The target, a BlaI/MecI/CopY family transcriptional regulator from Gammaproteobacteria: MSQGRRKGVLAGLTQREQQVLDILYQHGESTSTEVQQLLGNDLSNATVRTILRTLEAKGYVGHSGESSRYLYFPTKDRKLLAKKMFDKLVNTFFSGSTIDAVTTFIDQDSDRIEQAEMERLVSLIEQSKQRSKE

The starting binder, a 118-residue nanobody (VHH): QVQLVESGGGLVQAGGSLRLSCAASRSILRIYAMGWYRQAPGKQRELVADISERGRTYYADSVKGRFTIARDNAKNTAYLQMNSLKPEDTAVYYCNAKAAGDGAIDLWGQGTQVTVSS

Residues are numbered sequentially along each chain, not by an antibody scheme. The site consists largely of target loops, which carry E29, S64, E66 and T75 to D77. Strands contribute F73 and P74, and flanking helices supply H27, E34, L80, L81 and K84. The binder's CDR2 faces the region around target E29 and E66, its CDR1 meets target F73, and its CDR3 runs alongside target T75 to D77.

All structures and changes in binding described here are computed, and none has been measured. Each design edits the parent sequence, the best binder up to that point, and is compared with it.

## Design 1: G101V and D102V

In CDR3, G101 makes backbone-to-backbone hydrogen bonds with target T75 and D77, while D102 forms salt bridges with target K76 and K84. Both become valine.

The modelled interaction gets much weaker, and the parent sequence stays. No reliable pose emerges, so there are no new contacts to inspect. Adjacent β-branched residues may restrict the backbone too much for this loop to pair with the target.

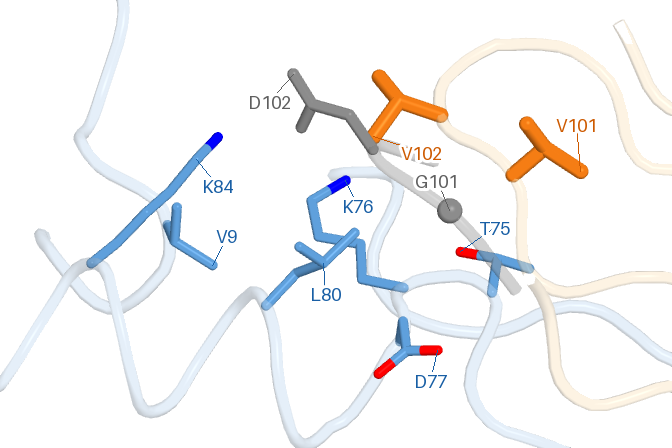
G101V and D102V near target T75, K76, D77 and K84, with old side chains gray, new ones orange and target residues blue. The close-ups each come from a single predicted structure, whose polar contacts are dashed; the discussion ignores those that don't recur across predictions.

## Design 2: R56I and D102E

R56, in CDR2, hydrogen-bonds to the backbone of target E29, forms a salt bridge with target E34 and rests on target L71, close to the like-charged target R69. It becomes isoleucine, while D102, the partner of target K76 and K84, lengthens to glutamate.

The modelled interaction is essentially unchanged, so neither edit is kept. I56 retains only the L71 contact, and E102 has a backbone hydrogen bond to K76 in place of the salt bridges. Exposed ion pairs often contribute little, and relief of the repulsion with R69 may offset their loss.

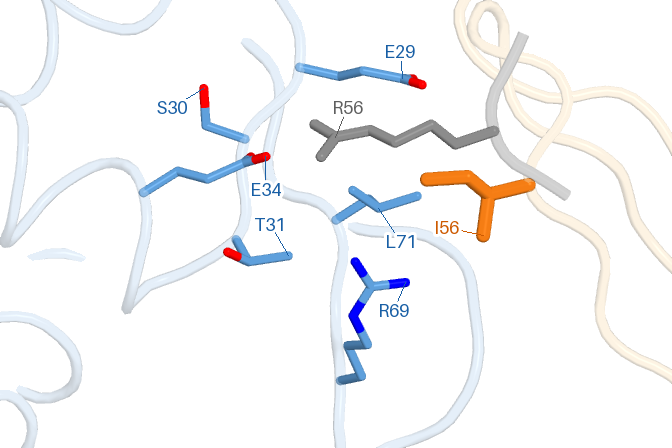
R56I among target E29, E34, R69 and L71.

## Design 3: R56N and G101S

Asparagine replaces R56, which reaches target E29, E34 and L71. Serine replaces G101, whose backbone pairs with target T75 and D77.

This pair weakens the modelled interaction and is dropped. The binder cannot be placed with confidence, leaving the cause open. One possibility is that short, polar asparagine covers L71 less well than arginine or isoleucine.

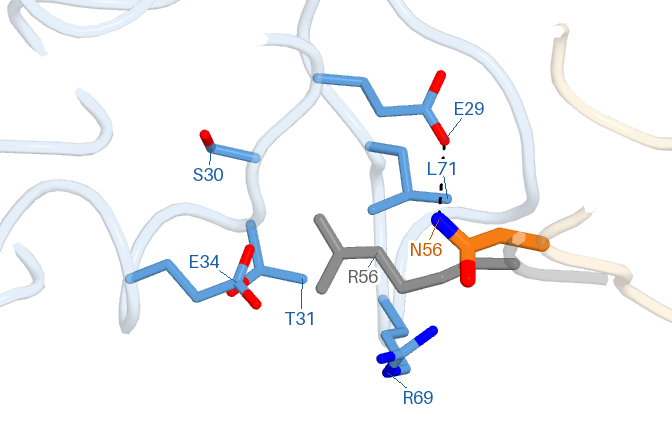
R56N beside target E29, E34 and L71.

## Design 4: R54K and Y58W

Both edits are in CDR2. R54 lies against target E29 and exchanges backbone-mediated hydrogen bonds with it, and Y58 leans on target E66.

The modelled interaction gets stronger, and this design becomes the parent sequence. K54 keeps the E29 contacts, adds a hydrogen bond to the backbone of target H27 and touches target G28. W58 still leans on E66, and binder R56 gains a salt bridge with E29. Lysine may fit this stretch of backbone better, or the larger ring may bury more surface; their shares cannot be separated.

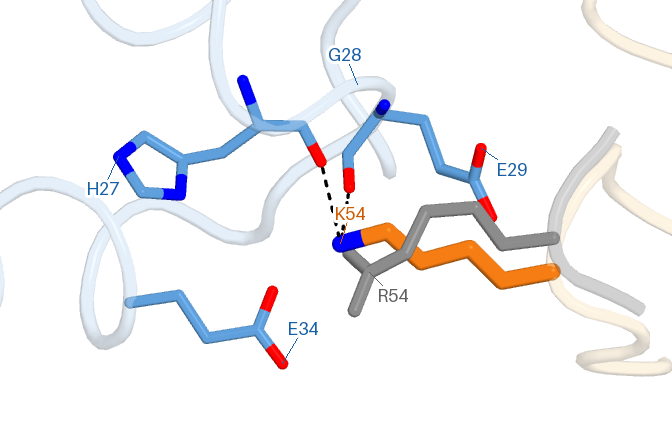
R54K next to target H27, G28 and E29.

## Design 5: R56H and A100S

R56 now has salt bridges with target E29 and E34, along with its E29 hydrogen bond and target L71 contact. A100, in CDR3, sits against target T75.

The result is a weaker modelled interaction, and the parent sequence stands. H56 touches only L71, while S100 stays against T75. Histidine is shorter and mostly neutral, which would explain the missing salt bridges. Yet R56I gave up similar contacts in design 2, so A100S may share the cost.

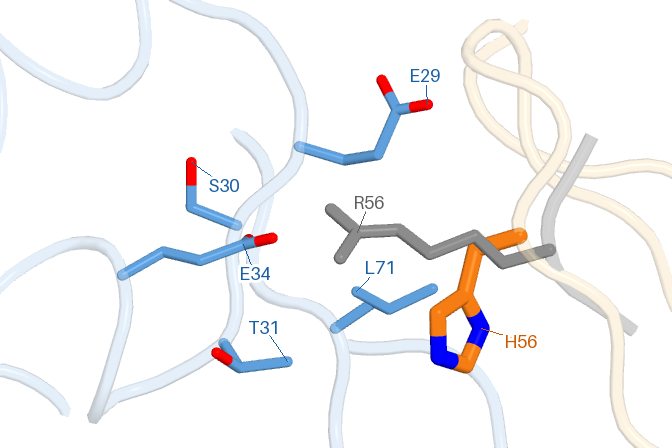
R56H near target E29, E34 and L71.

## Design 6: K54R and G101L

K54, in contact with target H27, G28 and E29, reverts to arginine. G101, paired with target T75 and D77, becomes leucine.

The modelled interaction holds about level, and the parent sequence is retained. R54 loses the H27 bond, and L101 keeps the backbone bond to D77 but not T75. Either positive residue seems workable at 54, and position 101 apparently tolerates at least this side chain.

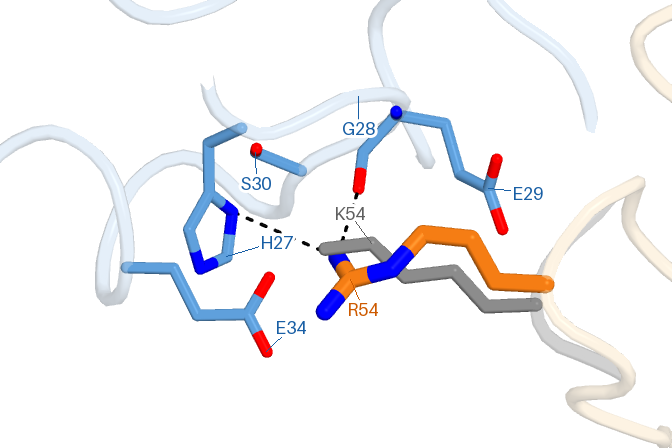
K54R alongside target H27, G28 and E29.

## Design 7: A33I and E53R

A33, in CDR1, only grazes target S64. E53, in CDR2, places its negative charge near that of target E29.

Together the edits strengthen the modelled interaction, and both are carried forward. I33 packs against target S64 and F73, R53 makes a backbone hydrogen bond to E29, and binder Y32 gains contact with E29. Filling space and removing a repulsion plausibly outweigh the contacts lost, between binder R56 and E29 and between binder D50 and target G65.

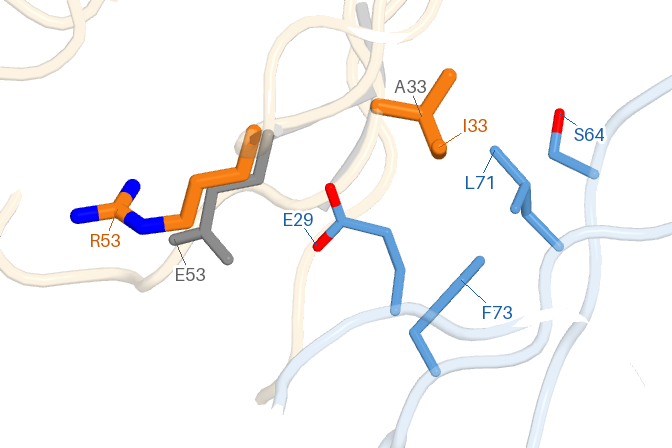
A33I and E53R with target E29, S64 and F73.

## Design 8: Y32S and R53K

The ring of Y32, in CDR1, spans target E29, F73 and P74, and the backbone of R53 bonds to E29.

With serine and lysine in their places, the modelled interaction is far weaker, and both edits are discarded. S32 reaches only F73, K53 hardly meets E29, and binder G103 loses its backbone bond to target T75. Since position 53 keeps its charge, the missing ring is the likelier cause, though it is not tested alone.

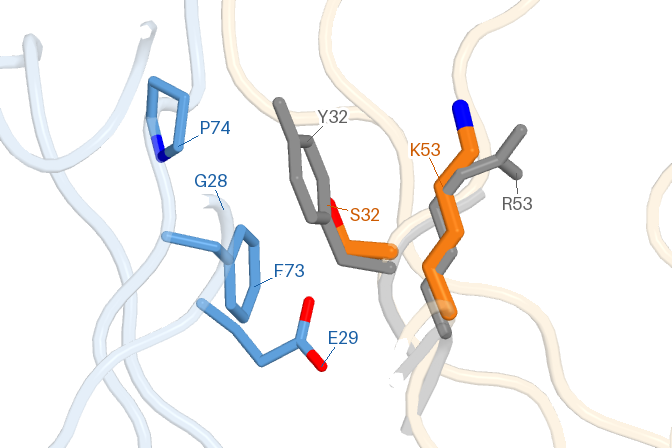
Y32S and R53K facing target E29, F73 and P74.

## Design 9: I33T and G103A

I33 fits against target S64 and F73. G103, in CDR3, makes a backbone-to-backbone hydrogen bond with target T75.

Here the modelled interaction weakens, so the parent sequence remains. T33 hydrogen-bonds to S64 but leaves F73, A103 only brushes T75, and binder Y32 loses target P74. New contacts, including a salt bridge from binder D50 to target R69, apparently cannot repay the lost packing and backbone pairing.

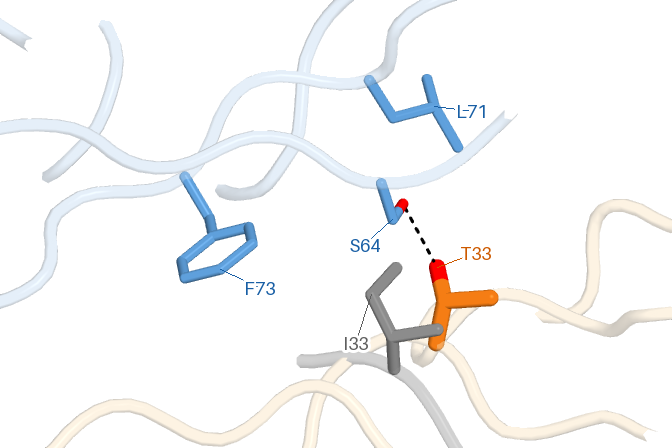
I33T beside target S64 and F73.

## Design 10: G101Y and G103W

Aromatic residues replace both G101, which pairs with target T75 and D77, and G103, which pairs with T75.

The modelled interaction gets much weaker, and neither edit survives. Y101 keeps both backbone bonds and adds contact with target L80, whereas W103 scarcely touches T75. This points toward position 103: alanine and tryptophan both lose the bond, suggesting that the close approach needs glycine.

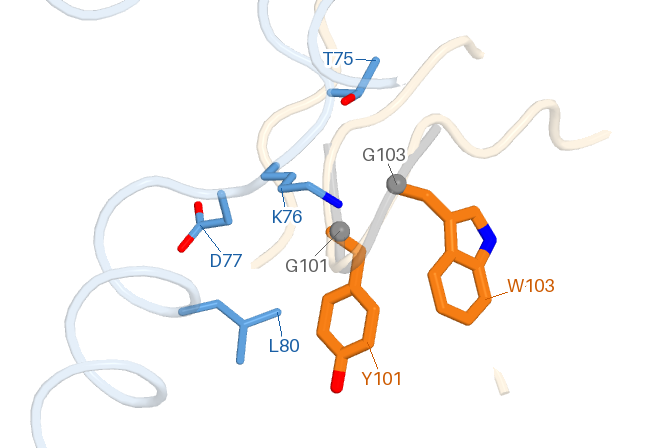
G101Y and G103W along target T75, D77 and L80.

## Design 11: Y32H and A99F

Y32, covering target E29, F73 and P74, becomes histidine. A99, at the fringe of target T75, becomes phenylalanine.

A large weakening of the modelled interaction follows, and the parent sequence is unchanged. H32 keeps all its neighbors and adds a hydrogen bond to E29, but binder S52, R53 and K54 each lose one to that residue. F99 finds no lasting target contact. Histidine may draw E29 away from CDR2, or the bulk of F99 may displace the loops.

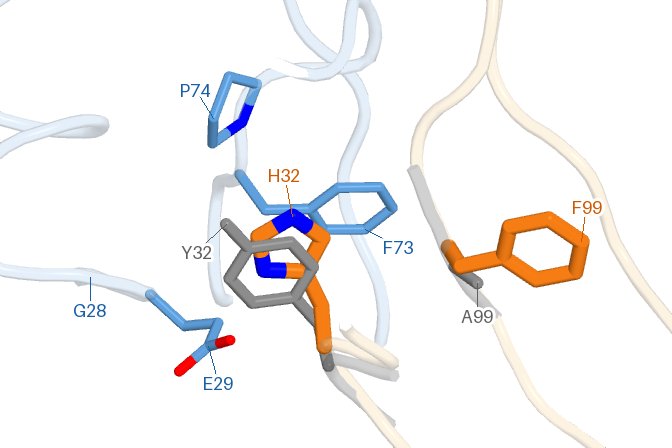
Y32H and A99F, shown with target E29, F73 and P74.

## Design 12: I33V and R53N

I33, against target S64 and F73, is shortened by one carbon. R53, whose backbone bonds to target E29, gives up its charge.

The modelled interaction is weaker, and the edits are set aside. N53 keeps the backbone bond, while V33 touches S64 but not F73. Like threonine, valine seems too short to reach that ring, although losing a positive charge near E29 could also matter.

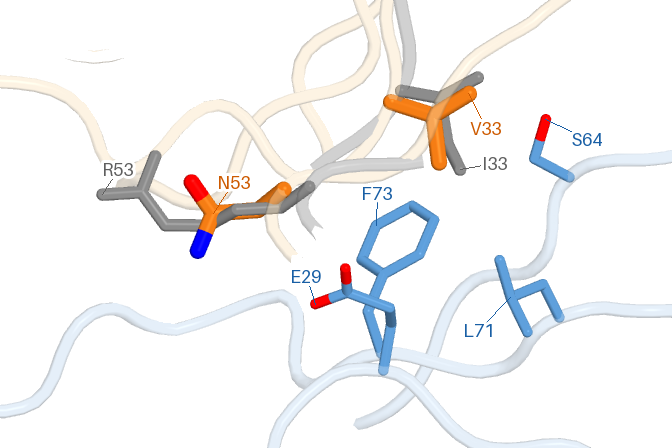
I33V and R53N near target E29, S64 and F73.

## Design 13: D50V and K54F

D50, in CDR2, now has only glancing contact with target S64 and G65. K54 hydrogen-bonds with target H27 and E29.

These hydrophobic replacements make the modelled interaction far weaker and are not kept. The predicted pose is too uncertain to interpret. Phenylalanine cannot donate hydrogen bonds to backbone carbonyls as lysine and arginine can, but D50V may contribute too.

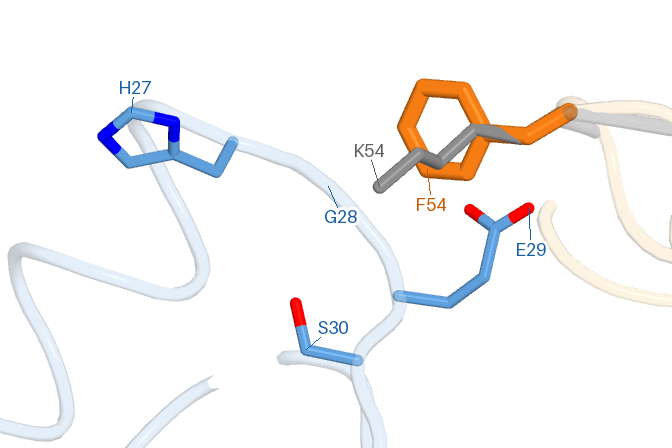
K54F, laid onto the parent sequence's pose, beside target H27, G28 and E29.

## Design 14: D102L and A104L

Leucine replaces two CDR3 residues: D102, with its salt bridges to target K76 and K84, and A104, which rests on target T75.

The modelled interaction gets stronger, making this the new parent sequence. L102 packs against target L80, L81 and K84, and its backbone bonds to K76. L104 reaches target F73 as well as T75. Burying nonpolar surface probably yields more than the salt bridges did, though either leucine could supply the gain. Unlike design 1, this one leaves G101 intact and avoids β-branching.

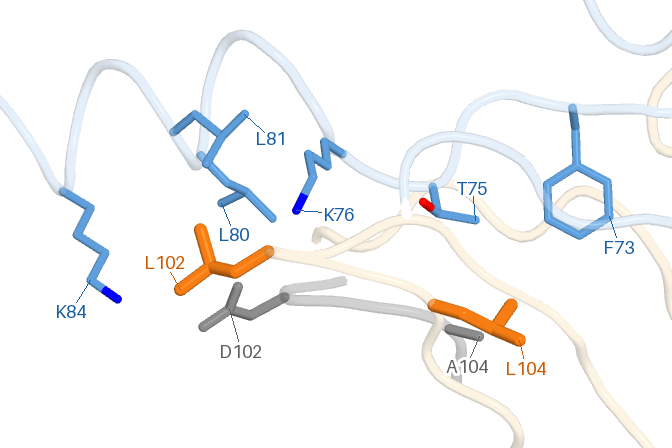
D102L and A104L against target F73, T75, L80, L81 and K84.

## Design 15: I28A and Y32A

In CDR1, I28 only skims target L80, while Y32 covers target E29, F73 and P74.

Trimming both to alanine weakens the modelled interaction, so the parent sequence stays. A28 has no stable target contact, and A32 retains only F73. As with serine, a small residue at 32 probably leaves too much surface uncovered.

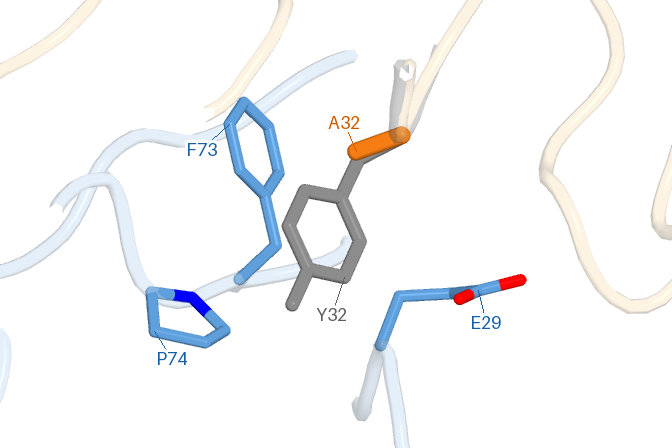
Y32A opposite target E29, F73 and P74.

## What the target wants

The best binder overall is design 14: QVQLVESGGGLVQAGGSLRLSCAASRSILRIYIMGWYRQAPGKQRELVADISRKGRTWYADSVKGRFTIARDNAKNTAYLQMNSLKPEDTAVYYCNAKAAGLGLIDLWGQGTQVTVSS

It carries A33I, E53R, R54K, Y58W, D102L and A104L. Its modelled interaction is far stronger than the starting binder's, and its interface is predicted with confidence.

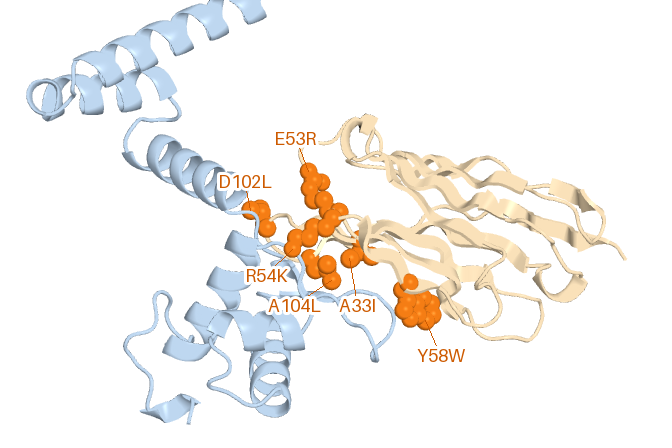
The whole final complex, with the target pale blue, the binder pale orange and the side chains that differ from the start as orange spheres.

Because the edits came in pairs, preferences at single positions are inferences. The predictions favor packing around target F73, with tyrosine at binder position 32, isoleucine at 33 and leucine at 104. They also favor leucine at 102, against target L80 and L81, over an acid paired with the nearby lysines.

Around target E29, the predictions favor positive residues at binder positions 53 and 54, with the hydrogen bonds from 52 to 54 preserved. An aromatic at 58 covers target E66, and arginine or isoleucine at 56 covers target L71. Along target T75 to D77, backbone pairing is best served by glycine at 103, while 101 appears somewhat more forgiving.

The predictions argue against shrinking binder positions 32 or 33, placing an acid at 53, adding a side chain at 103, or putting valines at both 101 and 102. Designs with phenylalanine at 54 or 99, or with asparagine or histidine at 56, also have weaker predicted binding.